The target was an ANTAR domain-containing protein from Amycolatopsis.

Target sequence: MSETTLSPAASSGSPDPTDDVVAMRDRLRFYRSRAEQLQYALDHRLPIEQAKGILAERYQIDIDAAFELLRSFCRNNNMKIHDVARTLVVQPSEGDRRISC

Starting antibody Fv, numbered sequentially along each chain: VH: EVQLVESGGNLVQPGGSLRLSCEVSGFTVSDYAISWVRQAPGQGLEWLSIIYKKGSTDYAESVKDRFTISRPDSKNTLYLQMNSLRAEDTGTYFCARDSEDYYGIMDVWGQGTTVTVSS VL: DIQMTQSPSSLSASVGDRVTITCQASQDISNDLNWYQQKPGKAPKLLIYGAKFLQTGVSSKFSGSGSGTHFTLTISSLQPEDIATYYCQQDDGGPTSFGGGTKVEIK

Folding the sequences together gives this model.
Amino acid sequence: MSETTLSPAASSGSPDPTDDVVAMRDRLRFYRSRAEQLQYALDHRLPIEQAKGILAERYQIDIDAAFELLRSFCRNNNMKIHDVARTLVVQPSEGDRRISC
Amino acid sequence: EVQLVESGGNLVQPGGSLRLSCEVSGFTVSDYAISWVRQAPGQGLEWLSIIYKKGSTDYAESVKDRFTISRPDSKNTLYLQMNSLRAEDTGTYFCARDSEDYYGIMDVWGQGTTVTVSS
Amino acid sequence: DIQMTQSPSSLSASVGDRVTITCQASQDISNDLNWYQQKPGKAPKLLIYGAKFLQTGVSSKFSGSGSGTHFTLTISSLQPEDIATYYCQQDDGGPTSFGGGTKVEIK
């Protein structure tokens, strides 16, 4: 006389709490990694995109040409592109250009 | 499928010239910056040149007056013209695509073509 | 130009070992450091970008860390398919530059 049947009630009852904790930890780890990747993209793209806009307006060239100007300048002068970009964003004009409208 | 295929590697005498090709597929060649990188036998990687999306170019100092990168508008191919070749130019030459989302990251590489400069 | 120094230049480890490779920049490059794997006779393959982010399709056995001037690549459990030379590359300042490489072998 043996009751070795794994009851459907066990499968229909609450999941093992340990499995729920592990699953939650795995989801938290995944989203933390995605958030860090997004933060990296923001930190590295945003200053450069803003600098591209400033250079495009200053020199009347398109955005892709502004990037090429910035990158080539940095490579040819041993400068860090992110440092130059941040400097352009903070101090976009050294001559204090006035808007004529 | 994104692919880059180099060709044109050959045996060349010192002082000679050679033109390498990089044929791309799975993307339009002018939508990405693409670099040439070389590797001498048993040595590390050396960046040589880049052509940007709008066609401007930069060169490593070691090749600046001897190598020219180009990208004709009507082909999905870019070229590296190498003049005044020296023994130290011997190696495997790769073309590599810059990542669209992250500047300076080479996300796809070709298998390379071998150049030997020997008398 | 920014100099990238890798160490060790070569190493041998047993299958299953945890392997750590280091890369030193001659000046602060923030987190603009990428790691590439080159198996014998093959093209380089991007593993890690931005010091620590795994490229799509790359095994999670690889991890990167560091910022500023000191960076590491870790292989959590070395397997025969990981026999390769590993290169760091800075993409922050001046012409892009690669480290000298670390050749990884199985004892």

All structures and changes in binding described here were predicted by computation, and none was checked by measurement.

The first variant carried light-chain D28S, in CDR-L1, where Asp28 had made a backbone hydrogen bond with the target's Lys80. By the model, it was about as likely to bind as the starting design, which remained the current lead. Ser28 only grazed Lys80, suggesting that the original contact contributed little in this setting.

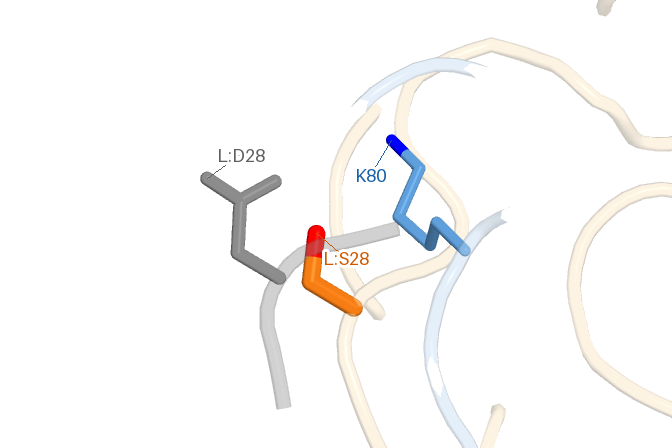
Light-chain D28S beside target Lys80, with the old side chain in gray, the new one in orange and target residues in blue. Dashes in these pictures mark polar contacts in a single prediction; some don't hold up in repeat predictions, and the text doesn't count them.

Heavy-chain S56G/D58H altered CDR-H2, where Ser56 had lightly touched target Glu68 and Asp58 had brushed target Arg75. The pair was expected to hurt binding and was dropped. The variant could not be placed on the target with confidence, so its contacts offered no explanation, and neither replacement could be singled out.

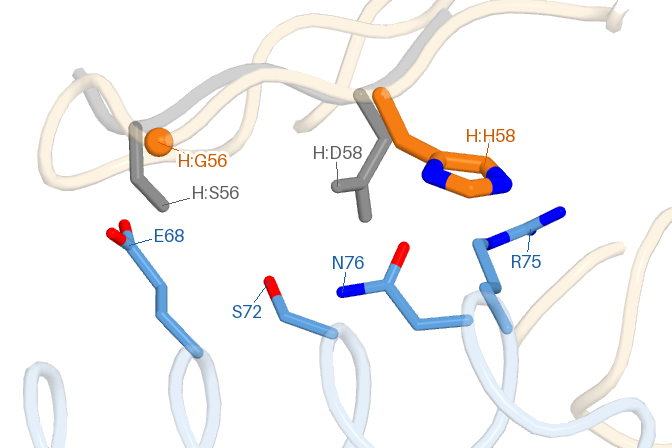
Heavy-chain S56G/D58H with target Glu68, Ser72, Arg75 and Asn76.

The next variant combined heavy-chain D98E/Y103F with light-chain D32Y/G93Y. In CDR-H3, Asp98 and Tyr103 had lacked steady contact with the target. Asp32 in CDR-L1 had hydrogen-bonded to target His44, and Gly93 in CDR-L3 had just reached target Met79. The model found this variant more likely to bind, and it became the current lead.

Glu98 formed a salt bridge with target Arg71. Phe103 packed against target His44, Ile48, Phe67, Arg71, Ile81 and His82, with a backbone hydrogen bond to His44. Tyr32 lay against target Tyr40, His44 and His82, and Tyr93 against target Asn78 and Lys80. A ring without a hydroxyl plausibly suited the largely nonpolar patch around Phe103, although the gain belonged to the replacements as a group.

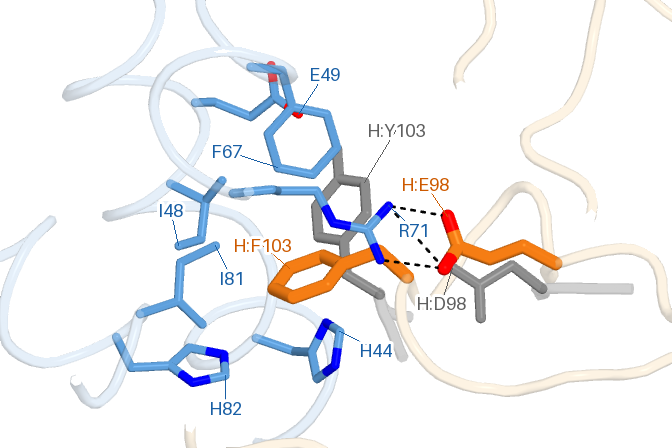
Heavy-chain D98E/Y103F with target His44, Ile48, Glu49, Phe67, Arg71, Ile81 and His82.

Heavy-chain K54I was then paired with light-chain Y49R. Lys54 in CDR-H2 had formed a salt bridge with target Asp62, packed against Asp64 and Glu68, and made a backbone hydrogen bond with Glu68. Framework residue Tyr49 had hydrogen-bonded to target Gln37 and rested on Tyr40. Binding was predicted to suffer, so the lead was kept. Ile54 packed against target Asp64, Ala65 and Glu68 but offered no charge to that acidic patch, while Arg49 made no lasting contact. Either loss could have been responsible.

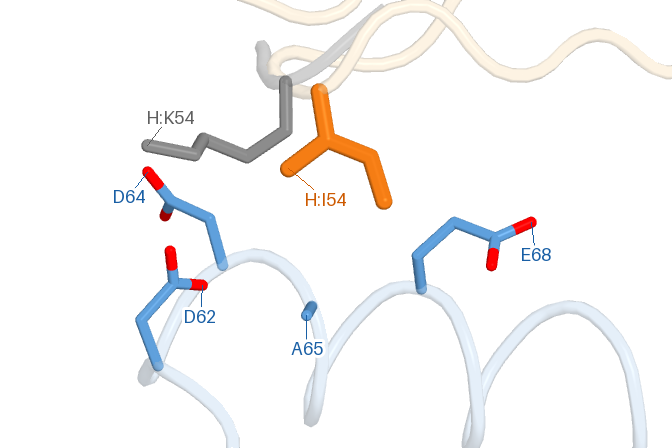
Heavy-chain K54I with target Asp62, Asp64, Ala65 and Glu68.

In CDR-L2, light-chain G50T/F53L replaced a glycine that had skimmed target Tyr40 and a phenylalanine that had packed against Glu36, Gln37 and Tyr40. These replacements were expected to help, and both were carried forward. Thr50 packed against target Tyr40 and His44 and made a backbone hydrogen bond with Tyr40, while Leu53 settled on Gln37, Tyr40 and Ala41. Nearby, light-chain Asn31 gained hydrogen bonds to Tyr40 and His44. Together, the two medium-sized side chains may have fitted this helix face more evenly than a glycine and a bulky ring.

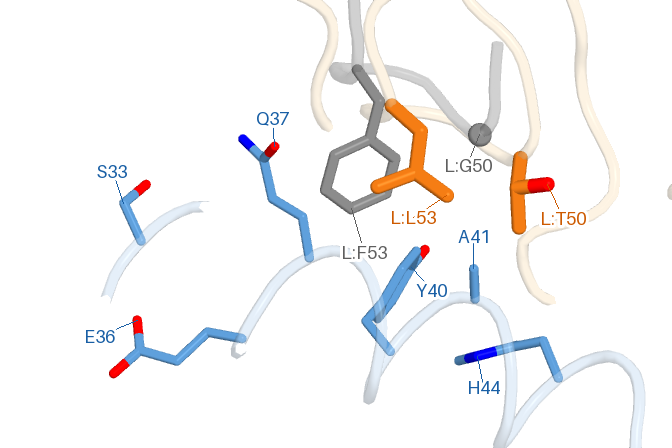
Light-chain G50T/F53L with target Ser33, Glu36, Gln37, Tyr40, Ala41 and His44.

Light-chain N31R changed that CDR-L1 asparagine, which both packed against and hydrogen-bonded to target Tyr40 and His44. The variant was much less likely to bind, by the model, and was set aside. Arg31 still touched both residues and kept a hydrogen bond to His44, but not to Tyr40. A long, charged side chain may have fitted poorly where a short amide had served, though the modest change in contacts did not fully explain so large a drop.

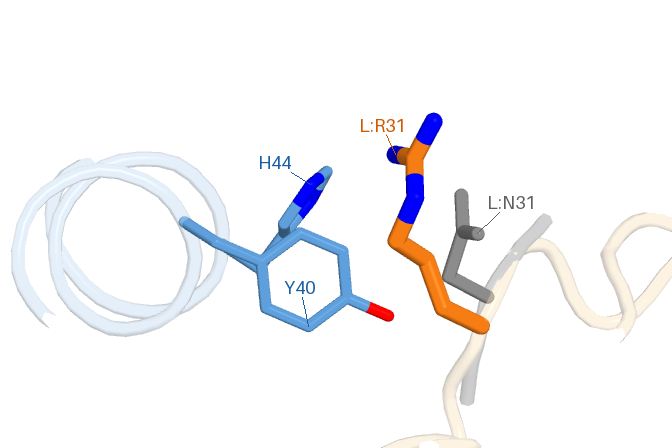
Light-chain N31R with target Tyr40 and His44.

Heavy-chain Y52D replaced a CDR-H2 tyrosine that had packed against target Glu68 and Arg71 and hydrogen-bonded to Arg75. This was expected to hurt considerably, and the lead stayed as it was. Asp52 lost touch with both arginines and placed its negative charge close to Glu68. Neighboring heavy-chain Lys54 and Asp58 also lost hydrogen bonds to the target. The likely problem was repulsion from Glu68 with no compensating contact to Arg71.

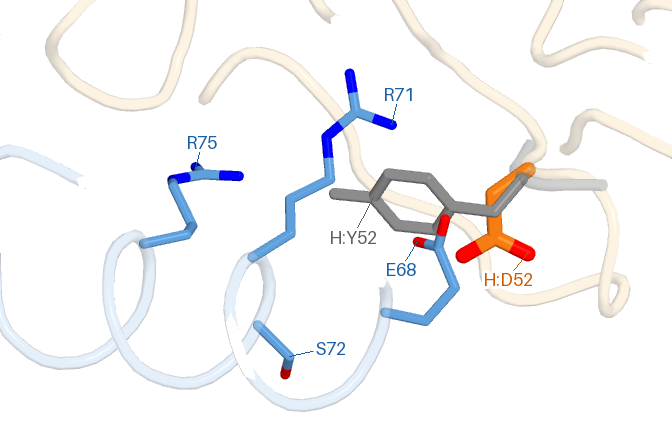
Heavy-chain Y52D with target Glu68, Arg71, Ser72 and Arg75.

Light-chain G94P followed in CDR-L3, where Gly94 had shared a backbone-to-backbone hydrogen bond with target Met79. By the model, the variant was more likely to bind, and it took over as the current lead. Pro94 gave up that bond and packed against target Arg71, Cys74, Arg75 and Ile81. Heavy-chain Ser56 and Tyr59 gained backbone hydrogen bonds with target Glu68 and Arg75, respectively, and light-chain Asp28 gained a salt bridge with target Lys80. The proline ring probably filled space that glycine had left empty, and it may also have stiffened the loop.

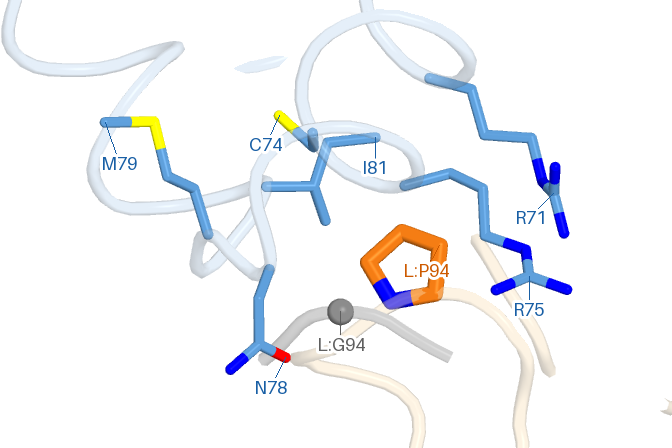
Light-chain G94P with target Arg71, Cys74, Arg75, Asn78, Met79 and Ile81.

Heavy-chain A33I enlarged a CDR-H1 residue that had no consistent contact with the target. Predicted binding was essentially unchanged, and the replacement was not kept. Ile33 reached target Phe67, but heavy-chain Lys54 lost its contacts with target Ala65 and Glu68. The new nonpolar contact may simply have been offset by those losses.

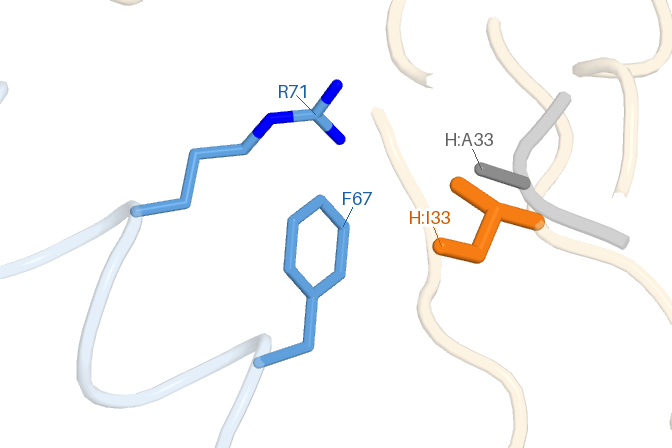
Heavy-chain A33I with target Phe67 and Arg71.

With light-chain P95M, the change fell on a CDR-L3 proline that had packed against target Arg75. The model rated this variant less likely to bind, leaving the lead in place. Met95 hardly touched Arg75. Light-chain Asp92 also lost its salt bridge with target Lys80, and Pro94 lost contact with target Ile81. These effects along the loop suggested that Pro95 helped hold its neighbors in position.

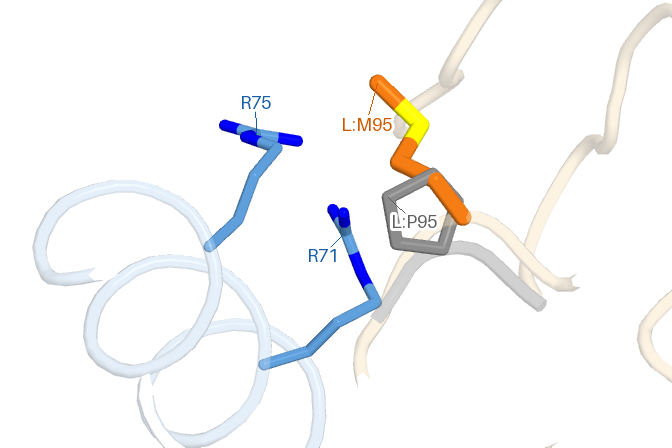
Light-chain P95M with target Arg71 and Arg75.

Heavy-chain Y52E returned to Tyr52, which in the current lead packed against target Phe67, Glu68 and Arg71 and hydrogen-bonded to Arg71. It was expected neither to help nor to hurt, and tyrosine was retained. Like the earlier aspartate, Glu52 sat near the like charge of Glu68, but it also formed a salt bridge with Arg71. Its extra methylene group may have provided the reach needed to offset the repulsion, although the two acids were tried on different leads.

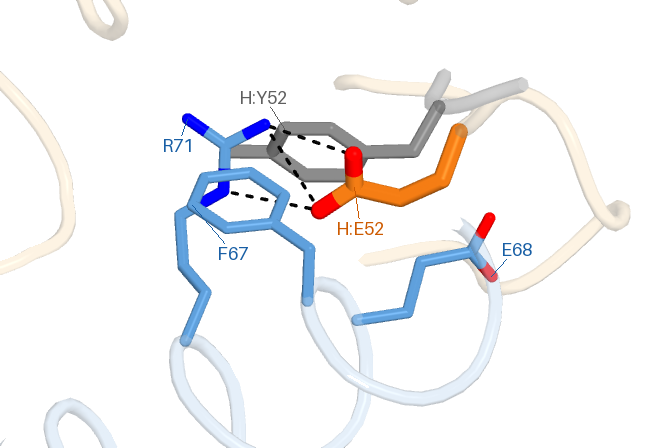
Heavy-chain Y52E with target Phe67, Glu68 and Arg71.

Heavy-chain S56A removed the hydroxyl from Ser56, which now hydrogen-bonded to target Glu68 both through its side chain and through a backbone contact. The modelled likelihood of binding held steady, as did the lead. Ala56 preserved the backbone bond and packed against Glu68, so the hydroxyl appeared dispensable.

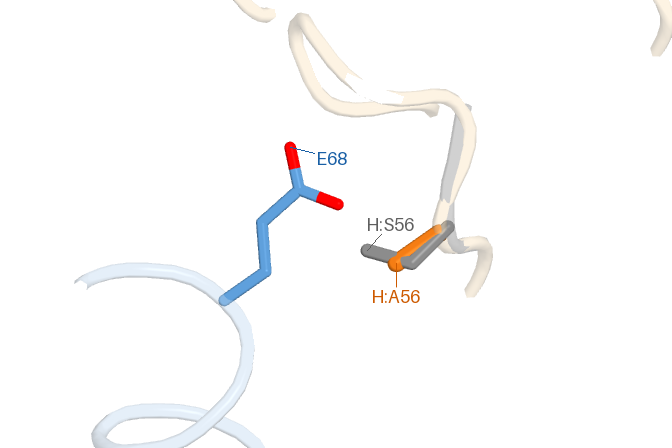
Heavy-chain S56A with target Glu68.

Another variant joined heavy-chain S56R to light-chain D28V/T50R/P94G. Ser56 had hydrogen-bonded to target Glu68, and Asp28 had formed a salt bridge with target Lys80. Thr50 had engaged target Tyr40 and His44, and Pro94 had packed against target Arg71, Cys74, Arg75 and Ile81. The combination was far less likely to bind, by the model, and was discarded. No reliable bound arrangement emerged. Undoing the favorable proline replacement probably contributed, but its effect could not be separated from the others.

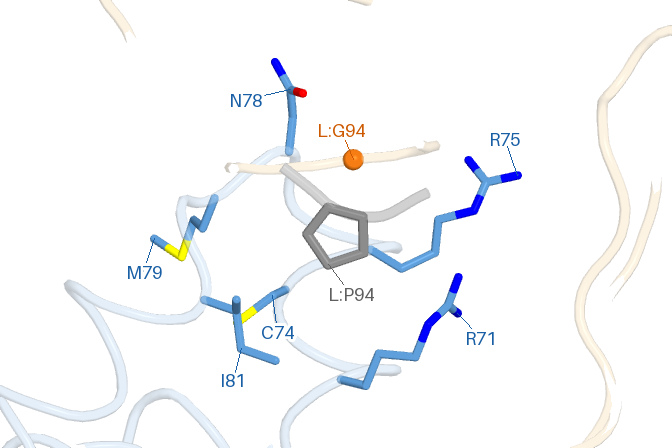
Light-chain P94G, with the variant laid onto the earlier design's pose, beside target Arg71, Cys74, Arg75, Asn78, Met79 and Ile81.

Light-chain D92A altered a CDR-L3 aspartate that had packed against target Lys80 and formed a salt bridge with it. Asp92 had also hydrogen-bonded to target His82 and paired backbone to backbone with Ile81. The replacement was expected to hurt and was not adopted. Ala92 kept the packing and the backbone bond but lost the salt bridge and the bond to His82, while neighboring Pro94 slipped away from Ile81. This pointed to the carboxylate as the valuable feature.

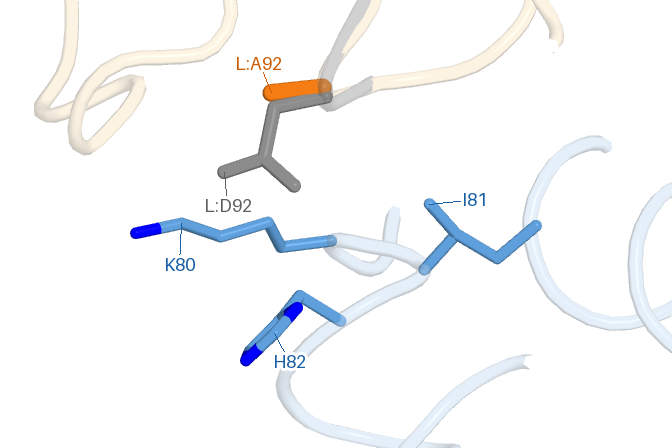
Light-chain D92A with target Lys80, Ile81 and His82.

Heavy-chain S56K put a long, basic side chain in place of the serine bonded to target Glu68. The model gave it much the same chance of binding as the current lead, which was retained. Lys56 packed against Glu68 and hydrogen-bonded to target Ser72, but formed no salt bridge. Together with the alanine result, this suggested a tolerant position where a nearby opposite charge did not guarantee a gain.

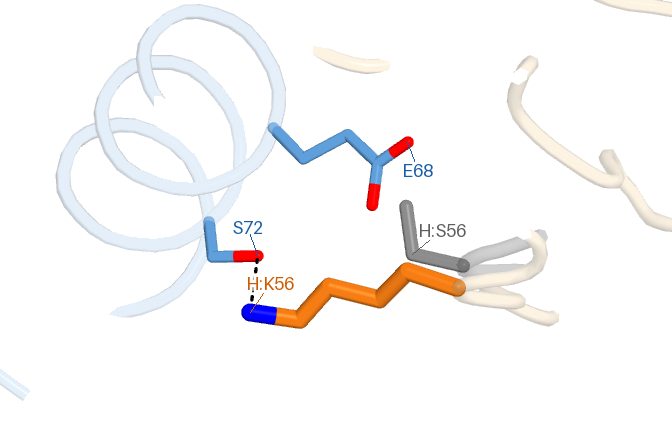
Heavy-chain S56K with target Glu68 and Ser72.

Light-chain Y32D/P95M restored the starting aspartate at position 32 and again replaced the proline resting on target Arg75. Tyr32 had packed against target His44 and His82 and hydrogen-bonded to Arg86 and the His44 backbone. This variant was less likely to bind, by the model, and was passed over. Asp32 hydrogen-bonded to both histidines but lost Arg86. Met95 packed against Arg75 this time, yet light-chain Pro94 again lost target Ile81. Since P95M had been unfavorable alone, it may have accounted for the decline.

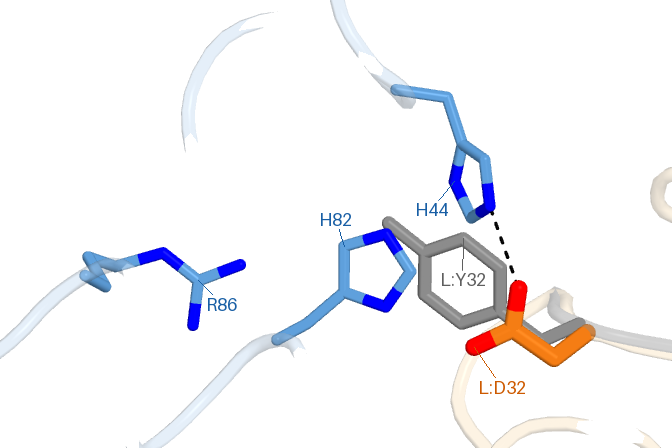
Light-chain Y32D, from the Y32D/P95M variant, with target His44, His82 and Arg86.

Heavy-chain A33I was also combined with light-chain Y32D. Ala33 had stayed clear of the target, whereas Tyr32 had engaged target His44, His82 and Arg86. No appreciable change in binding was predicted, and the lead stood. Ile33 again packed against target Phe67, Asp32 only brushed the histidines, and light-chain Asp91 gained a salt bridge with target Arg71. Because A33I alone had been neutral, Tyr32 seemed less important than its contacts implied, though the new salt bridge may have compensated for its loss.

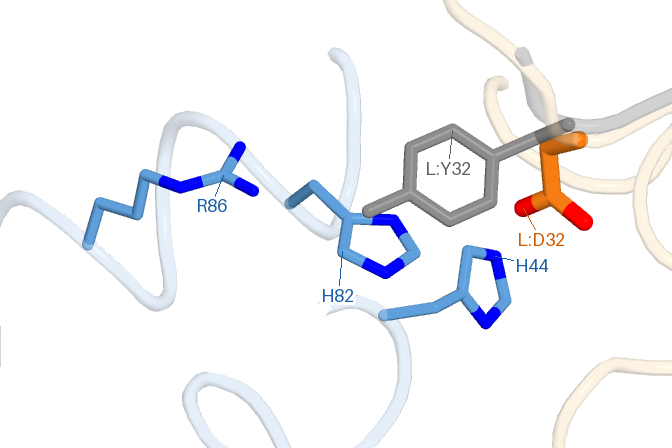
Light-chain Y32D, from the variant also carrying heavy-chain A33I, with target His44, His82 and Arg86.

The best design overall carried heavy-chain D98E/Y103F and light-chain D32Y/G50T/F53L/G93Y/G94P. It was far more likely to bind than the starting antibody, by the model, and its interface was predicted with confidence.

Final sequence: VH: EVQLVESGGNLVQPGGSLRLSCEVSGFTVSDYAISWVRQAPGQGLEWLSIIYKKGSTDYAESVKDRFTISRPDSKNTLYLQMNSLRAEDTGTYFCARESEDYFGIMDVWGQGTTVTVSS VL: DIQMTQSPSSLSASVGDRVTITCQASQDISNYLNWYQQKPGKAPKLLIYTAKLLQTGVSSKFSGSGSGTHFTLTISSLQPEDIATYYCQQDDYPPTSFGGGTKVEIK

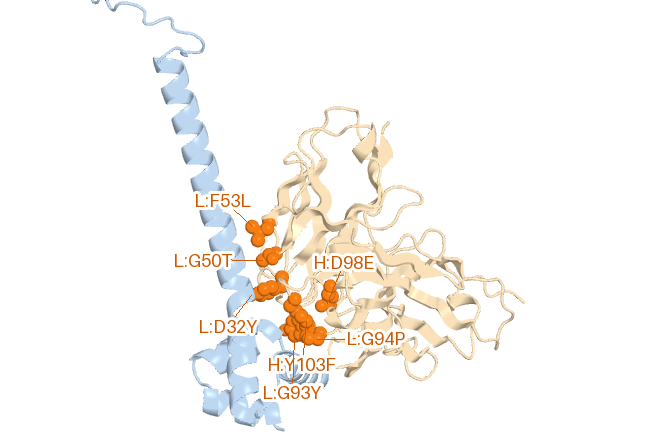
The whole final complex, with the target in pale blue, the binder in pale orange and side chains that differ from the start as orange spheres.

For this target, the predictions favored close nonpolar packing bordered by well-matched polar groups. The clearest single gain came from proline at light-chain 94, against target Cys74, Ile81 and the neighboring arginines, apparently supported by Pro95. Heavy-chain Phe103 covered target Ile48, Phe67 and Ile81, while light-chain Thr50 and Leu53 fitted around target Tyr40, although these arrived in groups and were not individually established.

Among polar contacts, the model favored a short amide at light-chain 31 for target Tyr40 and His44, and an acid at light-chain 92 for target Lys80 and His82. Heavy-chain Lys54 complemented the target's acidic patch around Asp62, and heavy-chain Asp58 paired with target Arg71 and Arg75, though neither was changed alone. Heavy-chain 52 appeared to need a side chain that reached Arg71, as tyrosine and glutamate did. Heavy-chain 33 and 56 allowed some latitude.

The predictions argued most strongly against arginine at light-chain 31 and aspartate at heavy-chain 52, and also against giving up the light-chain Asp92 carboxylate or either CDR-L3 proline.